The target is a protein kinase domain-containing protein from Slackia. Its site combines helical segments with neighbouring strands and loops, and presents a mixture of hydrophobic, acidic and basic side chains. The binder is a nanobody (VHH). All structures and binding effects described here are computed predictions, not measurements.

Target sequence: MFSDDSSDSAPCALKVFSMREDSYTEWDMLVAHEDDLTVPSPYAVGLVEHGGVQRWAMLMEFVEGTSLSELMEDVRRRTGHGMFLEDALLIMAPIVRFAANCCHSRRVDVHRNIKPSNIVIDVNRATRLLDFGIASNARGGCC

Starting nanobody: EVQLVESGGGLVQAGGSLRLSCVASGIMLMLLGLAWYRQPPGNERDWVATIPAMGIYYADSVKGRFTVSRDNAKNTLYLQMNSLEPEDTATYYCWDLILNIWGQGTLVTVSS

Here is the predicted structure of the unmutated complex.
Amino acid sequence: MFSDDSSDSAPCALKVFSMREDSYTEWDMLVAHEDDLTVPSPYAVGLVEHGGVQRWAMLMEFVEGTSLSELMEDVRRRTGHGMFLEDALLIMAPIVRFAANCCHSRRVDVHRNIKPSNIVIDVNRATRLLDFGIASNARGGCC
Amino acid sequence: EVQLVESGGGLVQAGGSLRLSCVASGIMLMLLGLAWYRQPPGNERDWVATIPAMGIYYADSVKGRFTVSRDNAKNTLYLQMNSLEPEDTATYYCWDLILNIWGQGTLVTVSS
Repeated sequence: MFSDDSSDSAPCALKVFSMREDSYTEWDMLVAHEDDLTVPSPYAVGLVEHGGVQRWAMLMEFVEGTSLSELMEDVRRRTGHGMFLEDALLIMAPIVRFAANCCHSRRVDVHRNIKPSNIVIDVNRATRLLDFGIASNARGGCC
Repeated sequence: EVQLVESGGGLVQAGGSLRLSCVASGIMLMLLGLAWYRQPPGNERDWVATIPAMGIYYADSVKGRFTVSRDNAKNTLYLQMNSLEPEDTATYYCWDLILNIWGQGTLVTVSS
């Protein structure tokens, strides 16, 4: 899910969906939270052609960084132990704040996809939440 | 663009101490996702310490002798090396796990 390799000027992420409803559900979630740096900025949603097949897709900010899953694995590999709980909680704090804001805005489903592989520490050391998971019922819910 | 610049290397007698600095150019709100590595002459790079967030994890070979600290106001990570041994002779590198970039290194030579 990456930007078109024919463009060097602005890397983007492309997420492909099997159903239109899913693409617009996630689009609506990201748009509702576009002022929150925790989630990627949404750019466009619609049909794209890939390999002769039209697919529903969303174009969004490409978040460069390292996942929490990768950090946890690196610590385990080097030390033989898991990461300290305090370290994980520190990285997770912005995600928890984001989820709480979603609940206050009556968007309550974001917590269903909070897991280390979806959490990235970006190049500016901000914690980002990249994938809202399988959100077939996320209309009107929190991103 | 972020760059890592190590300094503080030099020649020191066995049993001595040395303090290395890794200055991150550019603005980081928190010095996390960083590591120290070293490369002895003619050998592969060896892991020294990793700082994923608040915790600091050390290789067994340096525990008790080396201490990592940070100064967020100066965007600087430090490696305090005490009780140095000739086996600690190496080029020391700072590595950014988030950006996957390395500094240019600083040479530490421990004479017997």

Residues are numbered sequentially along each chain, not by an antibody scheme. In the starting design, binder residues P52 to G55 and Y57, in the CDR2 loop, cover target V75, T79, M83, F84, D87, L90 and I91. In CDR3, binder D96 forms a salt bridge with target R125, while L97 and I98 make backbone hydrogen bonds to target T66. CDR1 reaches target L90 and R125, and framework residues Y37 and W47 meet target R78. Each candidate is made from, and compared with, the best design so far, called the template.

The CDR2 replacement G55->T ranks better than the starting design. Glycine offers only a backbone hydrogen bond to target D87. Threonine keeps it, adds a side-chain hydrogen bond to the same aspartate and rests against target F84. The gain plausibly comes from placing a side chain against this surface where there was none. This candidate becomes the template.

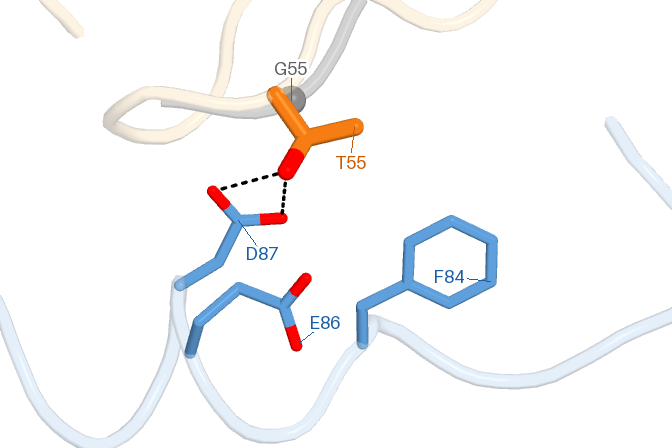
G55->T is shown with the old side chain in gray, the new one in orange and target F84, E86 and D87 in blue. In every panel, a dashed line is a polar contact in that particular model; the description keeps to bonds found in a majority of the models.

G33->F, in CDR1, comes out level in the prediction. Where glycine only grazes target R125, the phenyl ring lies against the hydrophobic target residues L71, I91 and I121, and binder Y57 gains contact with target M83. However, binder L29 loses its packing with target N124 and A126, as does binder L32 with target R125. These changes may cancel, and the replacement is not kept.

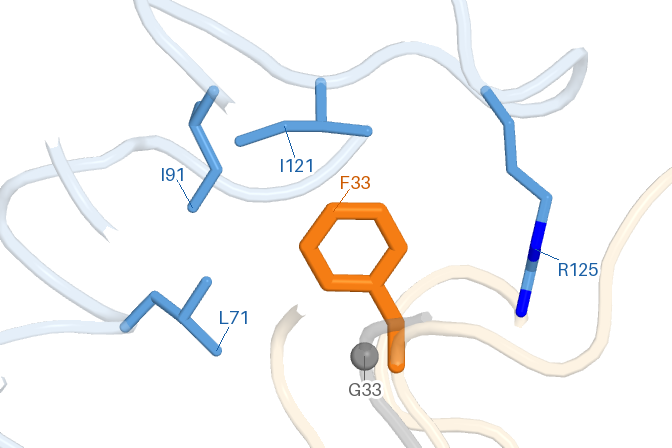
G33->F is shown with target L71, I91, I121 and R125.

With Y57->D in CDR2, the candidate is a far poorer predicted binder. The tyrosine lies against target V75, T79, H81 and F84, and hydrogen-bonds to the F84 backbone and to D87. The variant has no reliable modelled pose, but a short aspartate probably cannot cover that surface, and it would bring negative charge near target D87.

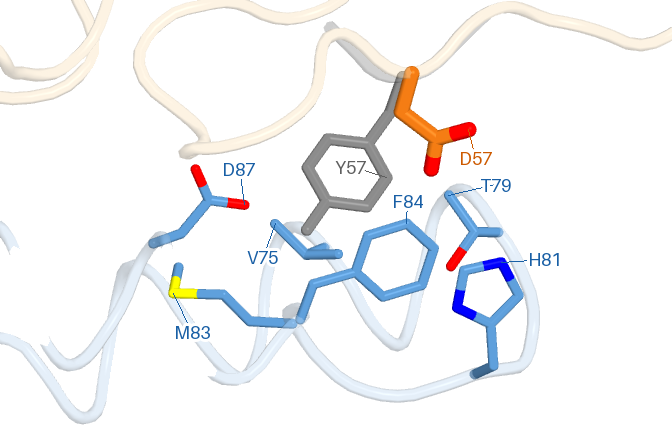
Y57->D is overlaid on the template's pose, near target V75, T79, F84 and D87.

Combining I27->Q in CDR1 with Y57->M in CDR2 ranks far worse. In the template, I27 only brushes target V123 and N124, whereas Y57 is extensively engaged. The new complex is too uncertain to inspect. Methionine lacks both the ring and the hydroxyl of tyrosine, making it the likelier cause, although the two effects cannot be separated.

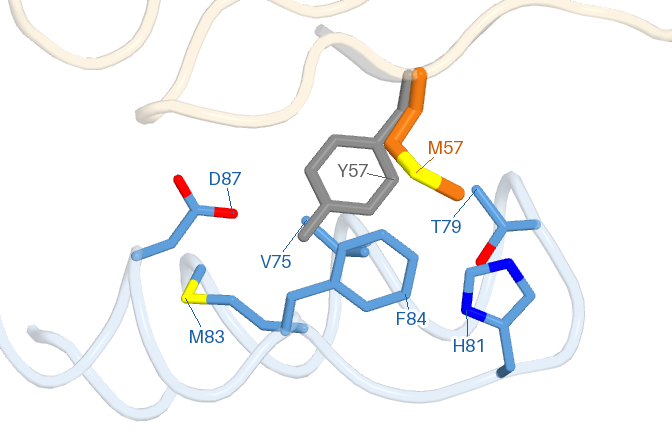
Y57->M is placed on the template's pose beside target V75, T79, F84 and D87.

The CDR1 replacement L34->F leaves the ranking about unchanged. Leucine makes marginal contact with target R125, and the larger phenylalanine packs against it, as aromatic rings often do with arginine. Binder L29 meanwhile loses its packing with target N124, R125 and A126, which may offset the new contact. The template keeps L34.

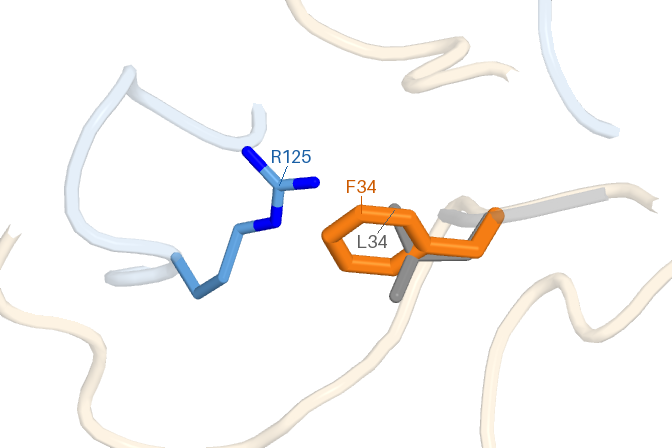
L34->F is shown next to target R125.

Y57->W comes out far behind in the prediction. No dependable pose shows what becomes of the tyrosine's contacts. Tryptophan is also aromatic, but it is bulkier and has no hydroxyl, so it may neither fit among target V75, T79, H81 and F84 nor reproduce the hydrogen bonds. Aromatic character alone appears insufficient here.

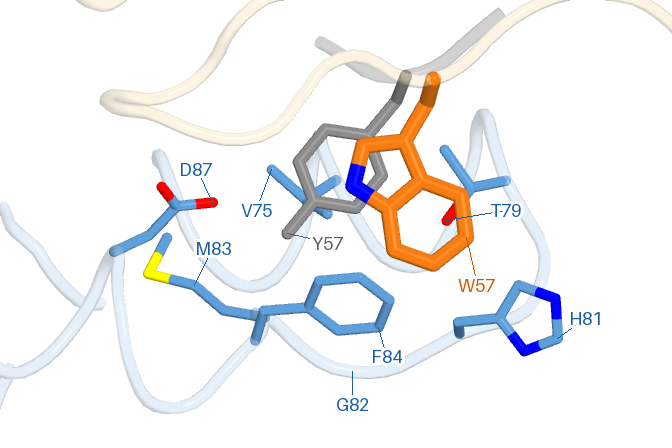
Y57->W is shown with target V75, T79, H81, F84 and D87.

A candidate carrying L34->R in CDR1 and I98->F in CDR3 is a much poorer predicted binder. The template's I98 nestles among target G65, T66, L71, I121 and R125, while its L34 scarcely reaches that arginine. The variant cannot be placed with confidence. A rigid ring might crowd the space isoleucine fills, or the new arginine might repel target R125, but neither replacement is tested alone.

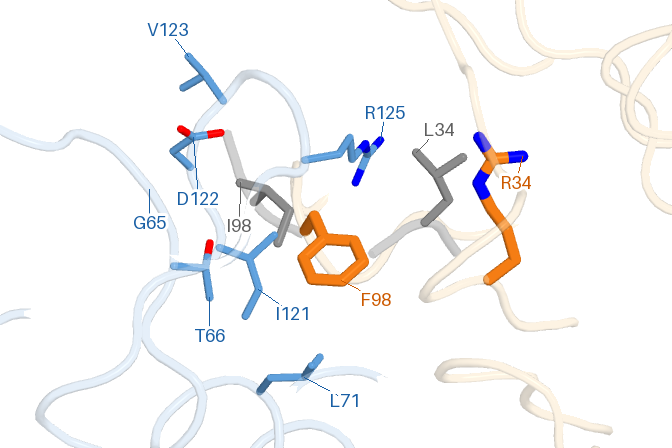
I98->F and L34->R are shown with target G65, T66, L71, I121 and R125.

In CDR2, A53->K ranks far worse than the template. The small alanine sits against target D87 and I91, and the lysine variant yields no trustworthy pose. Although lysine could in principle pair with the aspartate, its long, charged side chain may be hard to accommodate in this template's arrangement of the loop.

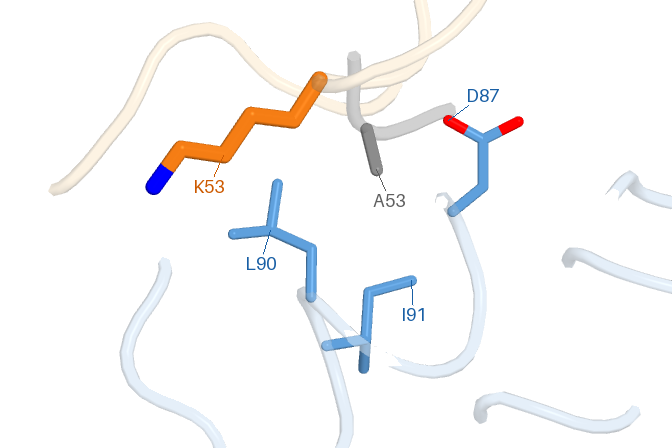
A53->K is superimposed on the template's pose with target D87, L90 and I91.

The candidate with Y57->H falls far behind in the prediction. Its placement on the target is uncertain. Histidine offers a ring and can form hydrogen bonds, but it is shorter and more polar than tyrosine. It probably cannot both cover target V75 and T79 and reach the hydrogen-bonding partners at target F84 and D87.

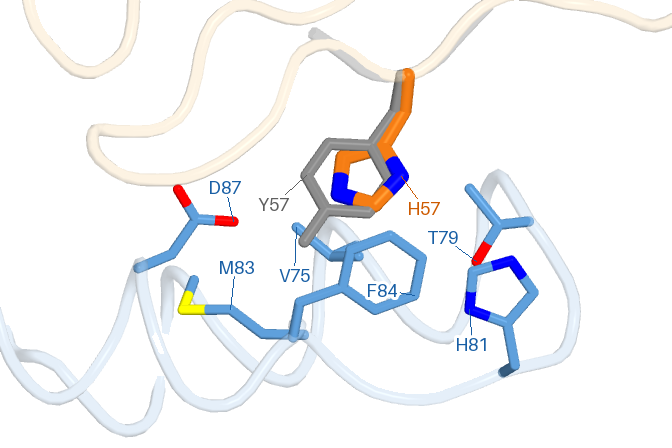
Y57->H is laid over the template's pose, near target V75, T79, F84 and D87.

I27->T, in CDR1, gives a predicted binder about equal to the template. Isoleucine skims target V123 and N124, and the smaller, more polar threonine skims only N124. Binder L29 loses its packing with target N124, R125 and A126 at no evident cost, suggesting that this edge of the interface contributes little. The template is unchanged.

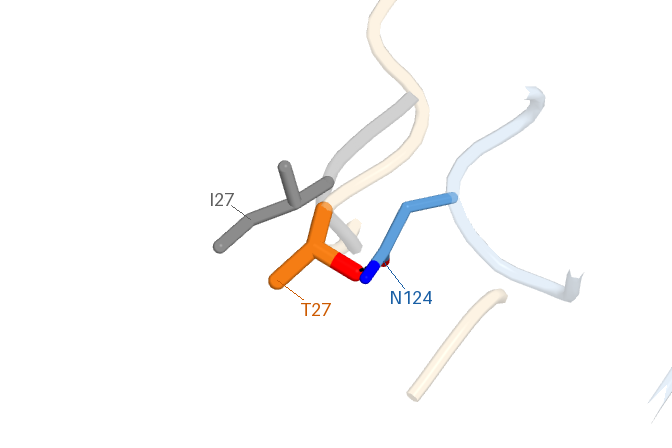
I27->T is shown beside target N124.

Together, the CDR2 replacements P52->K and Y57->I rank much worse. Proline contacts target V75 and M83 in the template, but the variant's contacts cannot be read reliably. Lysine would bring a charge to that hydrophobic patch, and isoleucine cannot make the tyrosine's side-chain hydrogen bonds. The other results at position 57 suggest that losing tyrosine could be enough, leaving the effect of P52->K unknown.

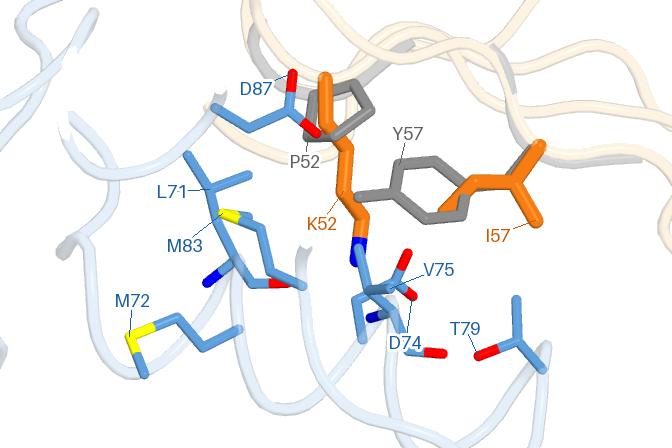
P52->K and Y57->I are overlaid on the template's pose with target V75, T79, M83 and D87.

L34->G produces a far poorer predicted binder. The leucine's faint contact with target R125 does not explain so large a drop, and the variant has no well-defined pose. Since phenylalanine is tolerated here, a bulky hydrophobic side chain may support the nanobody's own structure around CDR1, which flexible glycine would not do.

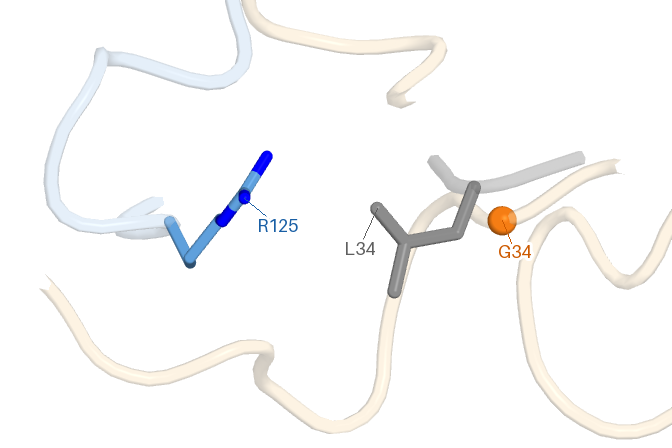
L34->G is shown with target R125.

The CDR3 replacement N100->K comes out ahead in the prediction. Asparagine has no consistent contact with the target, whereas lysine lightly touches target T66 and E70. So little contact hardly accounts for the gain, but attraction between the lysine's positive charge and the glutamate is a reasonable inference. The template now carries T55 and K100.

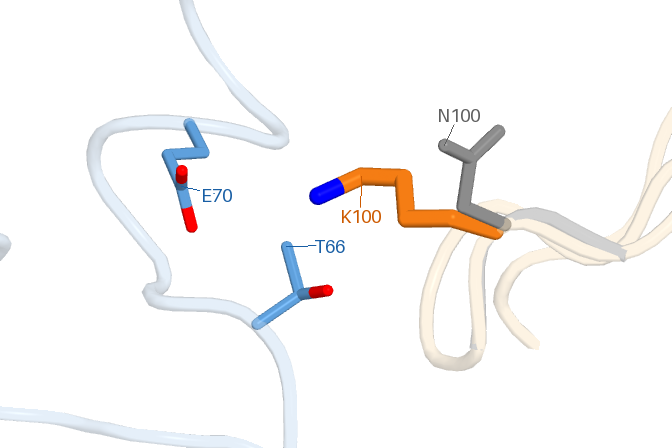
N100->K is shown near target T66 and E70.

Pairing G33->F in CDR1 with P52->L in CDR2 yields a better predicted binder. In place of glycine's glancing contact with target R125, phenylalanine packs against target L71, I91, I121 and R125. Leucine retains proline's contact with target M83 and exchanges target V75 for D87. Nearby, binder A53 gains a backbone hydrogen bond to target D87, and binder T55 settles against target E86 and D87. Binder L32 loses its backbone hydrogen bond to target R125, and binder L97 and I98 lose packing with target D74 and T66, respectively.

G33->F alone makes no clear difference on an earlier template, and P52->L is not tested alone, so the credit belongs to the pair. The ring may fill a hydrophobic patch while CDR2 seats more closely around target D87. Both replacements enter the template.

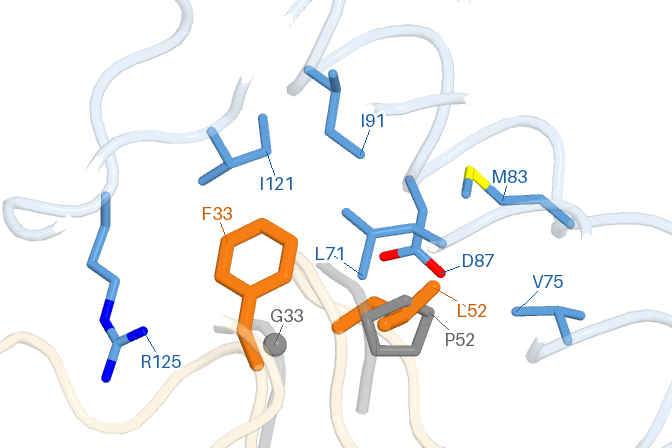
P52->L and G33->F are shown with target L71, V75, M83, D87, I91, I121 and R125.

On this template, A53->K ranks about the same. Lysine keeps the backbone hydrogen bond to target D87 and the contact with target L90, but lacks alanine's packing against target D87 and I91. Binder T55 also loses packing with target E86 and D87. The contrast with this replacement's earlier large penalty suggests that tolerance depends on the surrounding binder residues, perhaps the adjacent L52. Alanine is retained.

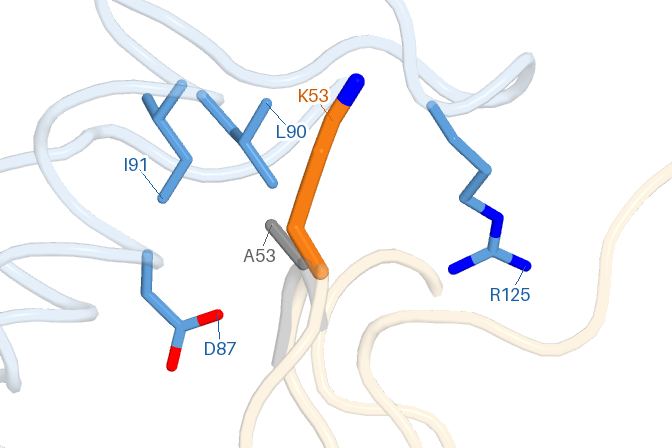
A53->K is shown with target D87, L90, I91 and R125.

T55->R comes out neither ahead nor behind in the prediction. Arginine preserves the packing against target F84, E86 and D87 and the backbone hydrogen bond to D87. It trades threonine's side-chain hydrogen bond for a salt bridge with target E86, while binder A53 loses contact with target I91. The exchange appears roughly even, and T55 stays.

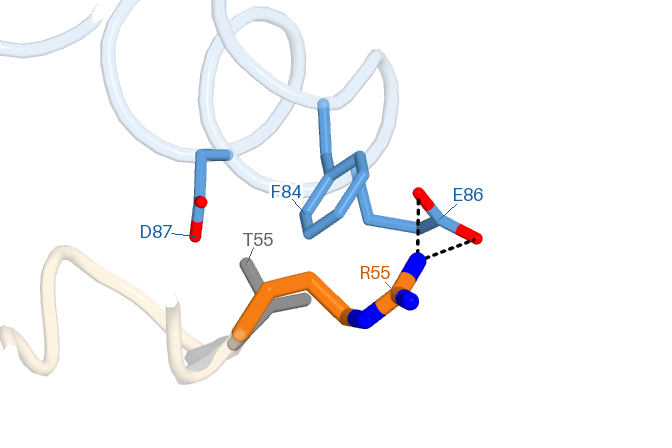
T55->R is shown beside target F84, E86 and D87.

With T55->I, the ranking again holds about steady. Isoleucine, branched like threonine but without a hydroxyl, keeps the same packing and backbone hydrogen bond. The side-chain hydrogen bond to target D87 disappears, as does the contact between binder A53 and target I91. Covering this surface therefore seems to matter more than the hydroxyl does. The template is kept.

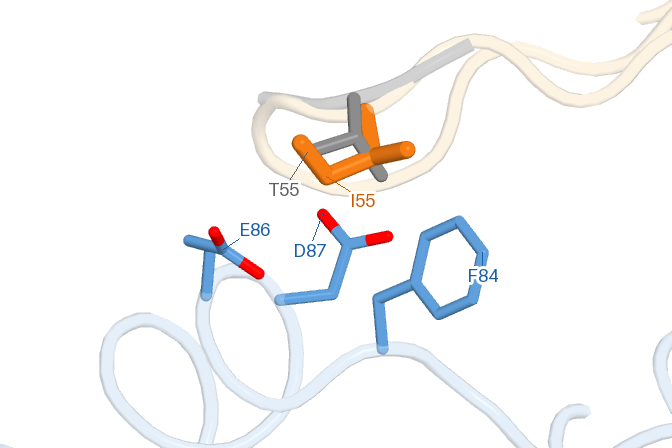
T55->I is shown against target F84, E86 and D87.

The CDR3 replacement D96->P ranks far worse. Aspartate forms a salt bridge with target R125, and the proline variant has no credible modelled pose. Proline removes the charge and also constrains the backbone just before binder L97 and I98, which hydrogen-bond to target T66. Either effect could underlie the loss.

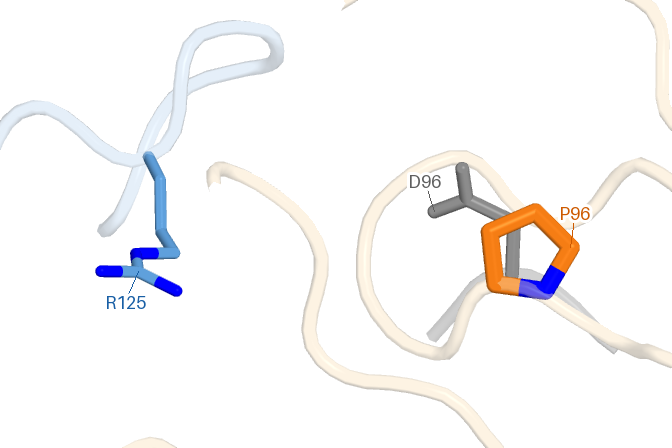
D96->P is shown next to target R125.

The best design overall carries G33->F, P52->L, G55->T and N100->K. It is a far better predicted binder than the starting nanobody, and its interface is modelled with confidence, including a salt bridge between binder K100 and target E70.

Final sequence: EVQLVESGGGLVQAGGSLRLSCVASGIMLMLLFLAWYRQPPGNERDWVATILAMTIYYADSVKGRFTVSRDNAKNTLYLQMNSLEPEDTATYYCWDLILKIWGQGTLVTVSS

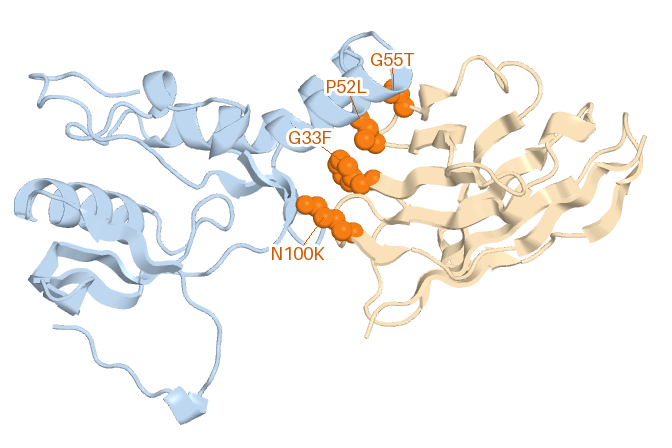
The whole final complex is shown with the target in pale blue, the binder in pale orange and the side chains that differ from the start as orange spheres.

Against this target, the predictions favor a binder that covers the hydrophobic patches and pairs with the charges around them. The clearest preference is tyrosine at binder position 57, packing across target V75, T79, H81, M83 and F84 and hydrogen-bonding to F84 and D87. Binder positions 53 to 55 hold target D87 through backbone hydrogen bonds, and position 55 benefits from a side chain that covers target F84, with threonine, arginine and isoleucine about equal. Binder F33 and L52 are favored as a pair, with F33 joining binder I98 against target L71, I121 and R125. Acidic D96 and basic K100 on the binder complement target R125 and E70, while framework Y37 and W47 remain against target R78.

The predictions argue against replacing binder Y57, even with another aromatic residue, and against glycine at 34, proline at 96 or the combination of arginine at 34 with phenylalanine at 98. Alanine is the safer choice at binder position 53, where lysine is neutral on one template and very costly on another.